# Designing a Minibinder for an Rha Family Transcriptional Regulator

The target was a bacterial Rha family transcriptional regulator.

Target sequence: IVEQNETHYVDSREVAEMIGKRHDNLVRDIKGYIKVLEDSSKLSSHNFFEESTYVNSQNTVQPCYLLTKKGCDIVANKMTGSKGILFTATYVDAFHKMDEYIKQQAQLNVPQTPMQE

Starting binder sequence: MSRLLRRFREYLEEAARKARLGWEVAVIPVEEEDGRYTVFLIVRSPNGKVVAYIFAGLSEEEAEEMLEEFERVFQ

The predicted pose of the binder on its target:
């Protein structure tokens, strides 16, 4: 509900680092997850994954994904053992930090009255 | 230079380019148990996308270097 105004993401490059998987392999996995979601006809893959790009060190545009918390849940659900637990703890904390940041910025953007200072 | 610092610099330069296009950028250090640090790089688009980049398992020195780099790039 709170996400209605702004959508929070973690970059697939960072997800790959957290889970110890090559980024190109993670991108392939995510494409597979998107296909499953879209084949259901009842779910929008964009609630989970958004296509994006980045420019690598060779100035070449490369694909990546932005993952919502729901998208991270799918990735975590495919993992077992301590790696899955650590990944889950990490992205849950990251989404909390994003939420705190947005709330802090909303407070800073409230017009201040010139009463004291 | 550690691999984490190199990755941070790469993402920070991306963030700087986005900042010139109106994105907001924040770097948030968090002290963990045993004195380790996690640094969050958060970028926020004008249209409401918020993306986090996470650099965990840092020494205090590494976290301080990331903050100094942020100040240098965003001065």
């Amino acid at each position: 509900i709170v996400e209605q105004n702004e959508t929070h993401y973690v970059d697939s490059r960072e997800v790959a680092e957290m889970i110890g998987k090559r980024h190109d392999n993670l991108v392939r996995d995510i494409k597979g997850y998107i296909k499953v979601l879209e084949d259901s006809s009842k779910l929008s893959s964009h609630n989970f994954f958004e296509e994006s790009t980045y420019v690598n060190s060779q100035n070449t545009v490369q694909p990546c994904y932005l993952l919502t918390k729901k998208g991270c849940d799918i990735v975590a659900n495919k993992m077992t053992g301590s790696k899955g637990i650590l990944f889950t703890a990490t992205y849950v904390d990251a989404f909390h930090k994003m939420d705190e940041y947005i709330k802090q910025q909303a407070q800073l953007n409230v017009p201040q009255t010139p009463m004291q200072e | 230079m550690s691999r984490l610092l190199r990755r941070f610099r790469e993402y920070l330069e991306e963030a700087a380019r986005k900042a010139r296009l109106g994105w907001e950028v924040a770097v948030i250090p968090v002290e963990e148990e045993d004195g380790r640090y996690t640094v969050f790089l958060i970028v926020r688009s004008p249209n409401g996308k918020v993306v986090a980049y996470i650099f965990a398992g840092l020494s205090e020195e590494e976290a301080e270097e990331m903050l100094e780099e942020f100040e240098r790039v965003f001065q």

All structures and binding effects described here were computed, and would need to be confirmed by experiment.

## Helix 1 and the three strands

The first trial, Tyr11Phe + Glu14Leu + Val25Ile + Arg44Asn, was predicted to hurt binding. In helix 1, Phe11 lacked the hydroxyl that had hydrogen-bonded to target Glu14, and Leu14 gave up a salt bridge to target Arg13. In strand 2, Asn44 still lay against target Ile102 but lost the salt bridge to target Glu6, while Ile25 only grazed target Tyr101. The lost polar pairings probably mattered, although no single substitution could be blamed.

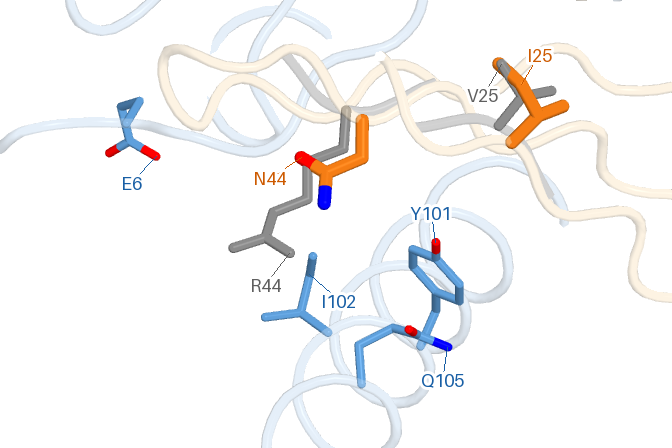
Arg44Asn and Val25Ile with target Glu6, Tyr101, Ile102 and Gln105; old side chains are gray, new ones orange and target residues blue. In every panel, a dashed line is a polar contact in that particular model; the description keeps to bonds found in a majority of the models.

Introducing Arg7Glu + Arg44Gln + Ile54Gly greatly decreased the predicted affinity. No reliable complex emerged, so only the former contacts offered clues. Binder Arg7 had paired with target Glu14 and Glu17, which would be expected to repel a glutamate, and Gln44 had no charge to offer target Glu6. Glycine removed the strand 3 side chain that had rested on target Val10, Met18 and Ala94.

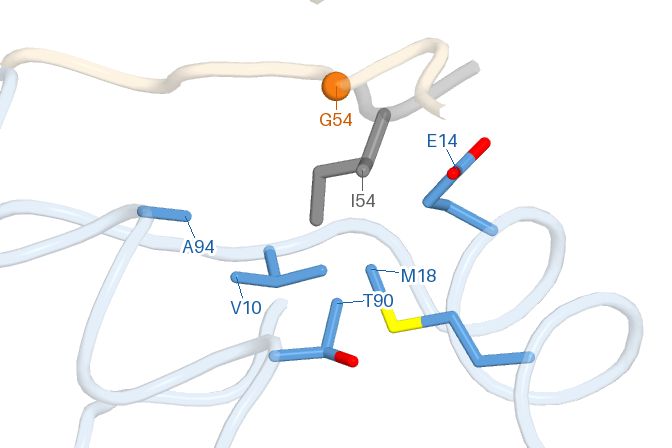
Ile54Gly with target Val10, Glu14, Met18, Thr90 and Ala94.

In the modelled complex, the Tyr11Arg variant bound far more favorably than the baseline, the best design so far, and replaced it. Like the tyrosine, Arg11 packed against target Arg13, but it exchanged a hydrogen bond to target Glu14 for a salt bridge. That charge pairing apparently outweighed both the nearby positive charge of Arg13 and the loss of a hydrogen bond from binder Tyr53 to target Asp11.

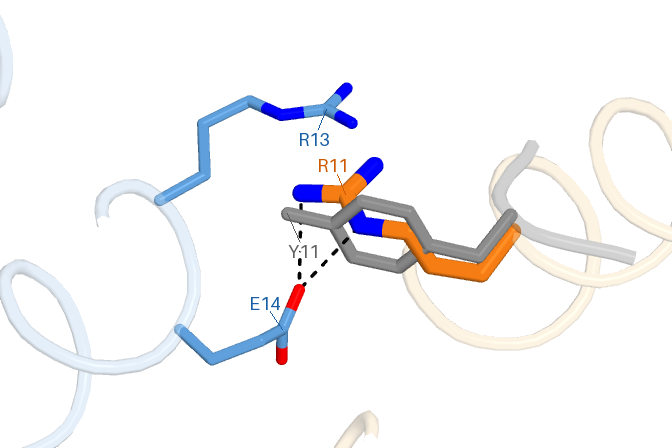
Tyr11Arg with target Arg13 and Glu14.

Glu14Val + Glu24Asp + Ala26Phe + Lys49Glu likely made a much poorer binder than the baseline. The variant could not be placed on the target with confidence. Valine could not keep the salt bridge to target Arg13, and Glu49 put an acid where lysine had paired with target Glu50. Phe26 may also have crowded target Tyr101, which residue 24 had only brushed.

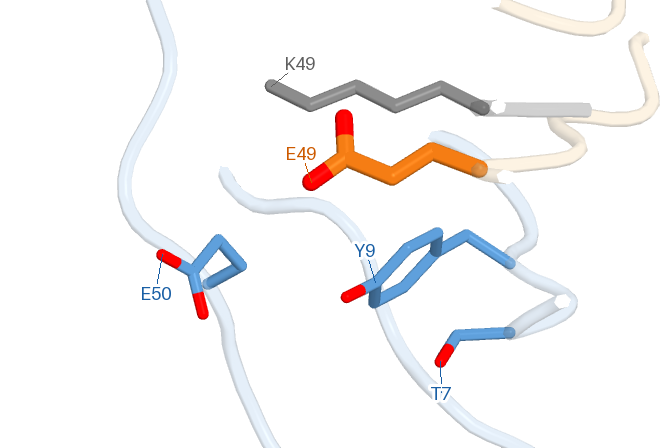
Lys49Glu with target Thr7, Tyr9 and Glu50.

## Strand 1 and helix 2

Pro29Leu + Glu32Arg + Phe55Tyr + Phe70Leu seemed to matter little for predicted binding, and the baseline was kept. Arg32 turned a like-charge encounter with target Asp93 into a salt bridge, while Leu29 and Tyr55 hardly reached the target. Meanwhile, Leu70 in helix 2 lost contact with target Pro114, and binder Ile54 lost its packing on target Val10 and Met18. Gains and losses may have cancelled.

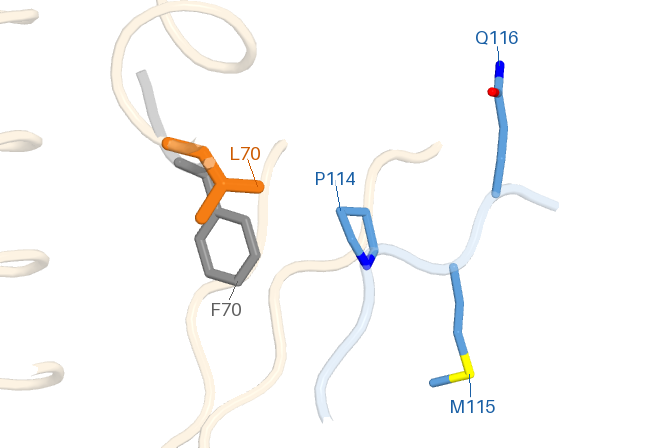
Phe70Leu with target Pro114, Met115 and Gln116.

Introducing Glu24Arg left the predicted affinity essentially unchanged, and it was not adopted. Both side chains merely skimmed target Tyr101, so this strand 1 position probably lay too far out for its charge to matter.

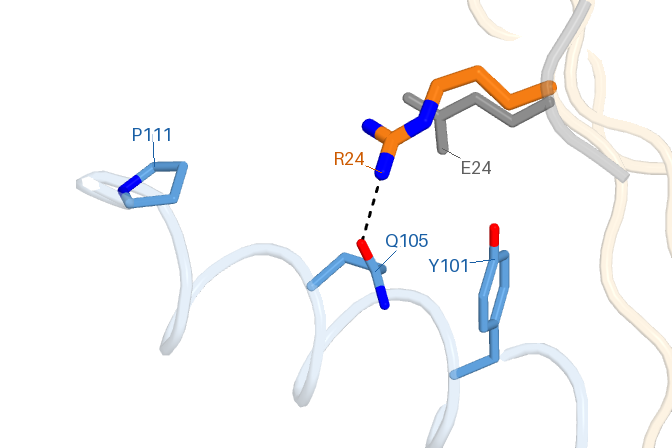
Glu24Arg with target Tyr101, Gln105 and Pro111.

## The helical contacts and the face of the sheet

In the modelled complex, the Arg7Leu + Arg11Glu + Arg44Leu variant bound far less favorably than the baseline. No dependable binding arrangement was found. Binder Arg7 and Arg11 had formed salt bridges with target Glu14, and Arg44 with target Glu6. Leucine could replace neither charge, and Glu11 would have faced another acid, which suggested that this surface needed positive partners.

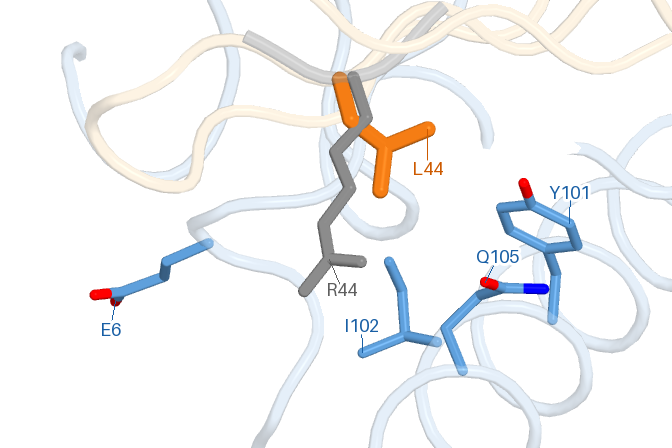
Arg44Leu with target Glu6, Tyr101, Ile102 and Gln105.

Ile28Leu + Val30Tyr + Ala56Leu likely made a better binder, and this variant became the baseline. In strand 1, Leu28 packed against target Tyr101, which isoleucine had only grazed in the previous baseline, and Tyr30 took over the contact with target Lys97. In the loop after strand 3, Leu56 reached target Thr90, where alanine had made no lasting contact. Better nonpolar coverage of these target helices was a plausible cause, though some neighboring contacts were lost and the credit could not be divided.

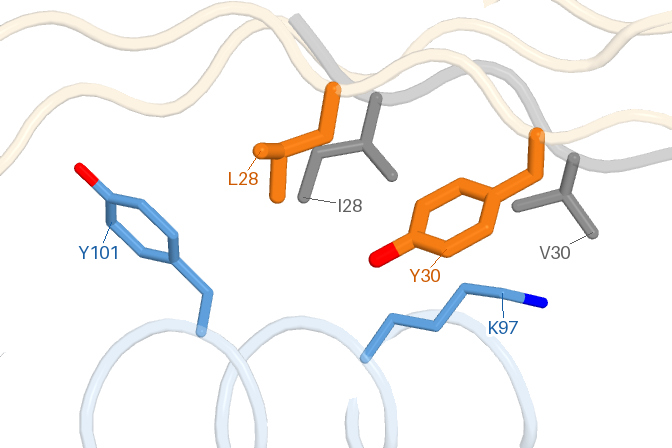
Ile28Leu and Val30Tyr with target Lys97 and Tyr101.

Arg11Tyr + Glu14Ala + Leu28Glu was predicted to hurt binding severely. Tyr11 still packed on target Arg13 and Glu14 but formed no salt bridge, and Ala14 lost its pairing with target Arg13. Glu28 stayed against target Tyr101, placing a charge where a hydrophobic side chain had been. The result agreed with the earlier advantage of arginine at binder position 11, though all three substitutions could have contributed.

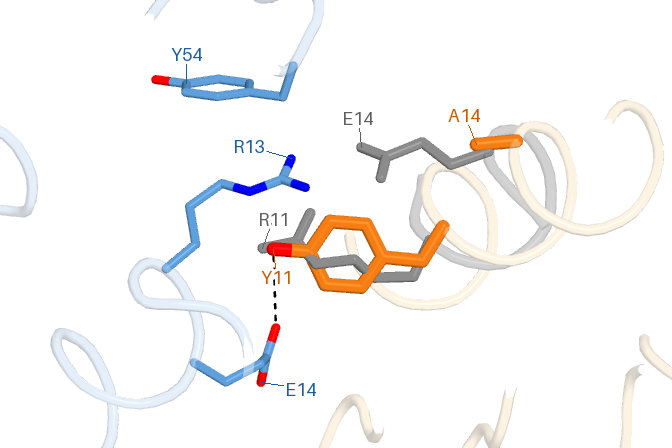
Arg11Tyr and Glu14Ala with target Arg13, Glu14 and Tyr54.

Introducing Tyr30Glu + Ala52Met + Ile54Tyr decreased the predicted affinity. Yet Glu30 gained a salt bridge to target Lys97, and Met52 kept its backbone hydrogen bond to target Tyr9 while extending its packing from target Met98 to Ala94 and Lys97. Tyr54 hydrogen-bonded to target Asp93, but lost the packing on target Val10 and the backbone hydrogen bond to target Glu14. The larger side chains may have disturbed the seating of strand 3, so new contacts need not have meant a better fit.

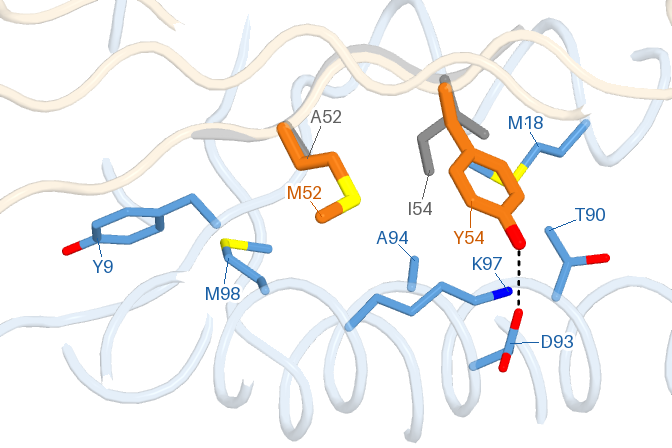
Ala52Met and Ile54Tyr with target Tyr9, Met18, Thr90, Asp93, Ala94, Lys97 and Met98.

In the modelled complex, the Leu28Phe + Lys49Glu + Ala52Val + Ile54Leu variant bound far less favorably than the baseline. Glu49 replaced the salt bridge to target Glu50 with a like-charge approach, and neighboring Gly48 lost its backbone hydrogen bond to target Thr7. Phe28 and Val52 kept their predecessors' partners, while Leu54 lost contact with target Val10 and Glu14. Repulsion beside the paired strands offered one explanation, but the added bulk might also have shifted the sheet.

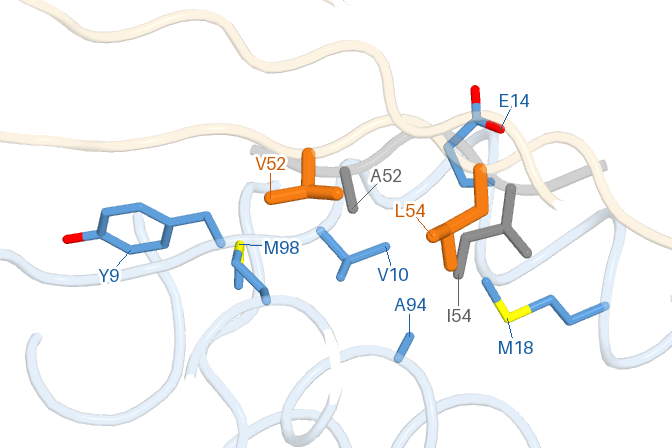
Ala52Val and Ile54Leu with target Tyr9, Val10, Glu14, Met18, Ala94 and Met98.

## Helix 1 and strand 3

Arg3His likely left the binder on par with the baseline, which was retained. Histidine exchanged a salt bridge to target Glu17 for a hydrogen bond. Near the start of helix 1, a polar contact apparently served as well as a full charge.

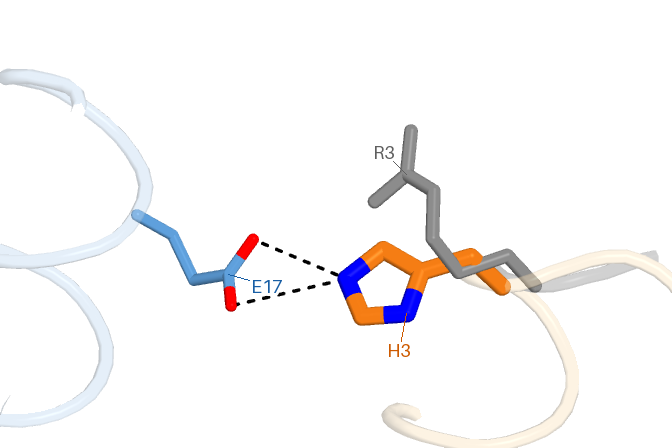
Arg3His with target Glu17.

Arg7Val + Glu14Phe + Leu28Asp + Ala52Phe was predicted to hurt binding badly. The position of the binder on the target became uncertain. Val7 and Phe14 could not form the former salt bridges to target Glu14 and Arg13, respectively, and Asp28 offered little nonpolar surface to target Tyr101. Phe52 may have been too large for the space alanine had occupied beside target Met98.

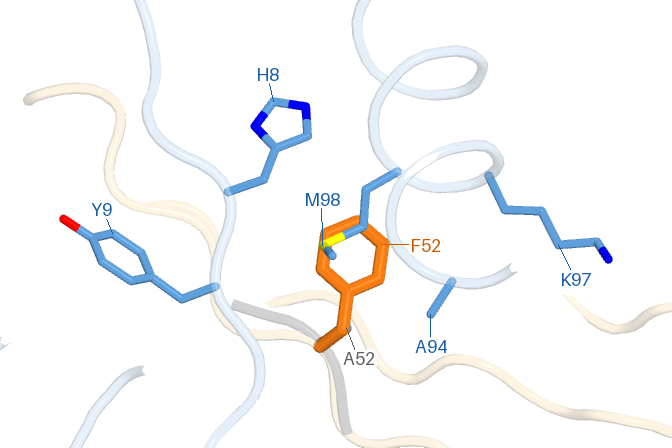
Ala52Phe, with the variant laid onto the earlier design's pose, beside target His8, Tyr9, Ala94, Lys97 and Met98.

Introducing Leu4Lys + Trp23Ala + Ile54Leu + Phe70Tyr increased the predicted affinity, and all four substitutions were carried forward. Only Leu54 was in steady contact with the target, where it kept isoleucine's packing on Val10 and Met18 and the backbone hydrogen bond to Glu14. Binder Arg44 also gained packing on target Glu6. These small differences did not clearly explain the improvement, but they showed that Ile54Leu, earlier part of an unfavorable combination, could be accommodated.

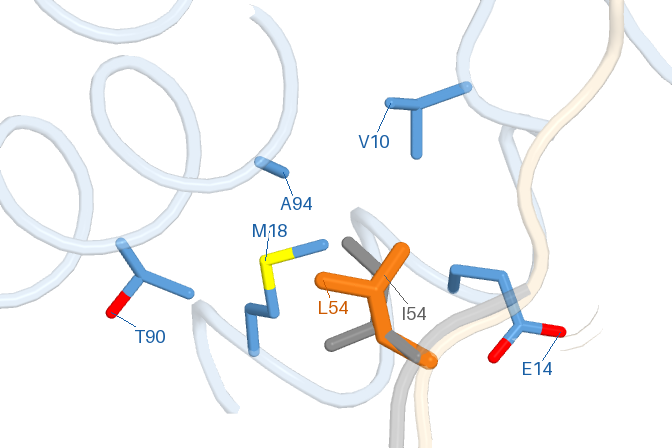
Ile54Leu with target Val10, Glu14, Met18, Thr90 and Ala94.

## A loop and the adjoining strands

In the modelled complex, the Asp34Ser variant bound far less favorably than the baseline. Neither residue made lasting contact with the target from this loop, and the scattered changes elsewhere, mostly gains, did not account for the result. Aspartate may have stabilized the turn between strands 1 and 2, but that remained conjecture.

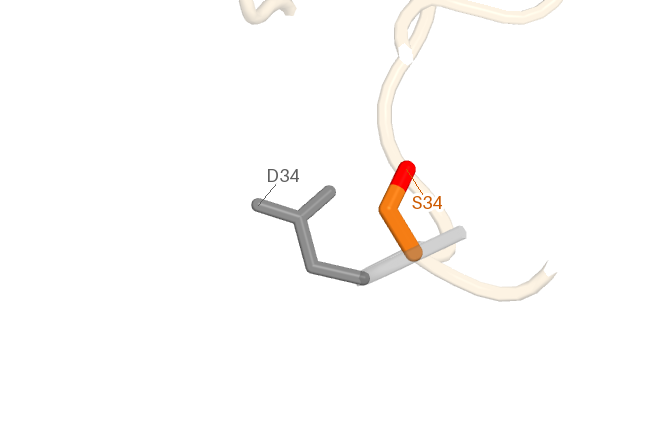
Asp34Ser, with no target residue close enough to be drawn.

Glu24Arg + Ile42Leu + Ser45Phe likely gave a binder on par with the baseline, and was not kept. Arg24 hydrogen-bonded to target Gln116, Leu42 added target Met98 to its packing on Tyr101, and Phe45 stayed clear of the target. As when it was tried alone, arginine at position 24 brought no evident benefit.

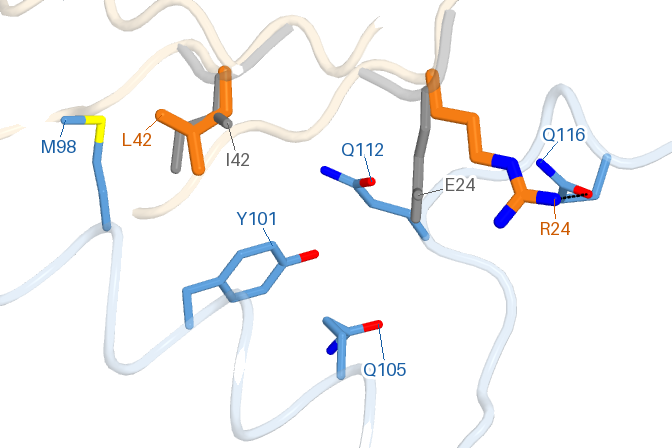
Ile42Leu and Glu24Arg with target Met98, Tyr101, Gln105, Gln112 and Gln116.

Ala26Asp seemed not to matter for predicted binding, so alanine stayed. Aspartate preserved the packing on target Tyr101 and added a hydrogen bond to it. The cost of drawing a charged group away from water may have offset that bond.

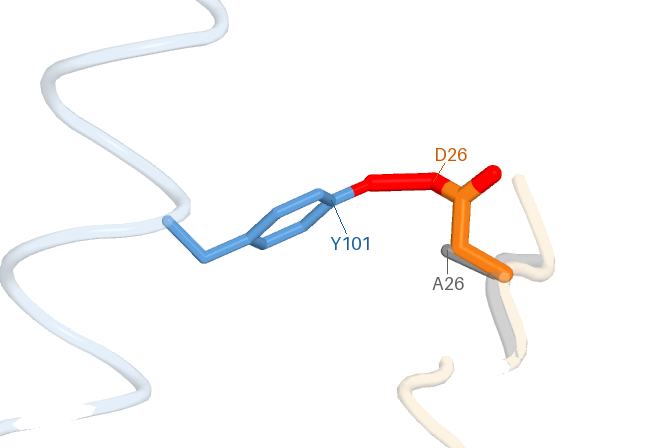
Ala26Asp with target Tyr101.

## The interface as a whole

The best design overall carried Leu4Lys + Tyr11Arg + Trp23Ala + Ile28Leu + Val30Tyr + Ile54Leu + Ala56Leu + Phe70Tyr. It was predicted to bind far better than the starting design, and its interface was modelled with confidence.

Final binder sequence: MSRKLRRFRERLEEAARKARLGAEVAVLPYEEEDGRYTVFLIVRSPNGKVVAYLFLGLSEEEAEEMLEEYERVFQ

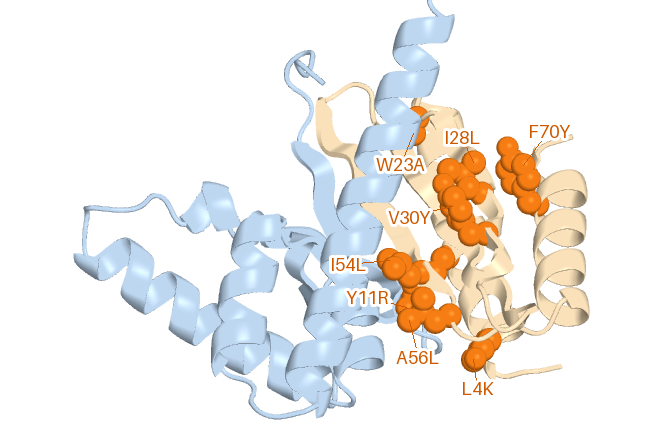
The final complex, with the target pale blue, the binder pale orange and side chains that differ from the start as orange spheres.

The predictions favored charge complementarity along binder helix 1. Arg11, paired with target Glu14, was the only improvement isolated by a single substitution. Binder Arg7 also paired with target Glu14, binder Glu14 with target Arg13 and, from strand 2, binder Arg44 with target Glu6. Every variant that removed one of these charges fared worse, though always alongside other substitutions.

The predictions also favored a closely seated strand 3, with binder Gly48, Val50 and Ala52 making backbone hydrogen bonds to target Thr7 and Tyr9. The preferred designs had a small residue at binder position 52, lysine at 49 near target Glu50, and leucine or isoleucine at 54 against target Val10 and Met18. Around this strand, they covered target Tyr101 with Leu28 and Ile42, target Lys97 with Tyr30 and Phe40, and target Thr90 with Leu56.

Combinations with acids at binder positions 7, 11, 28 or 49, larger residues at 52, or glycine or tyrosine at 54 were predicted to be worth avoiding. Positions 3, 24 and 26 each tolerated an individual polar substitution, whereas Asp34 appeared worth keeping even though it lay outside the interface.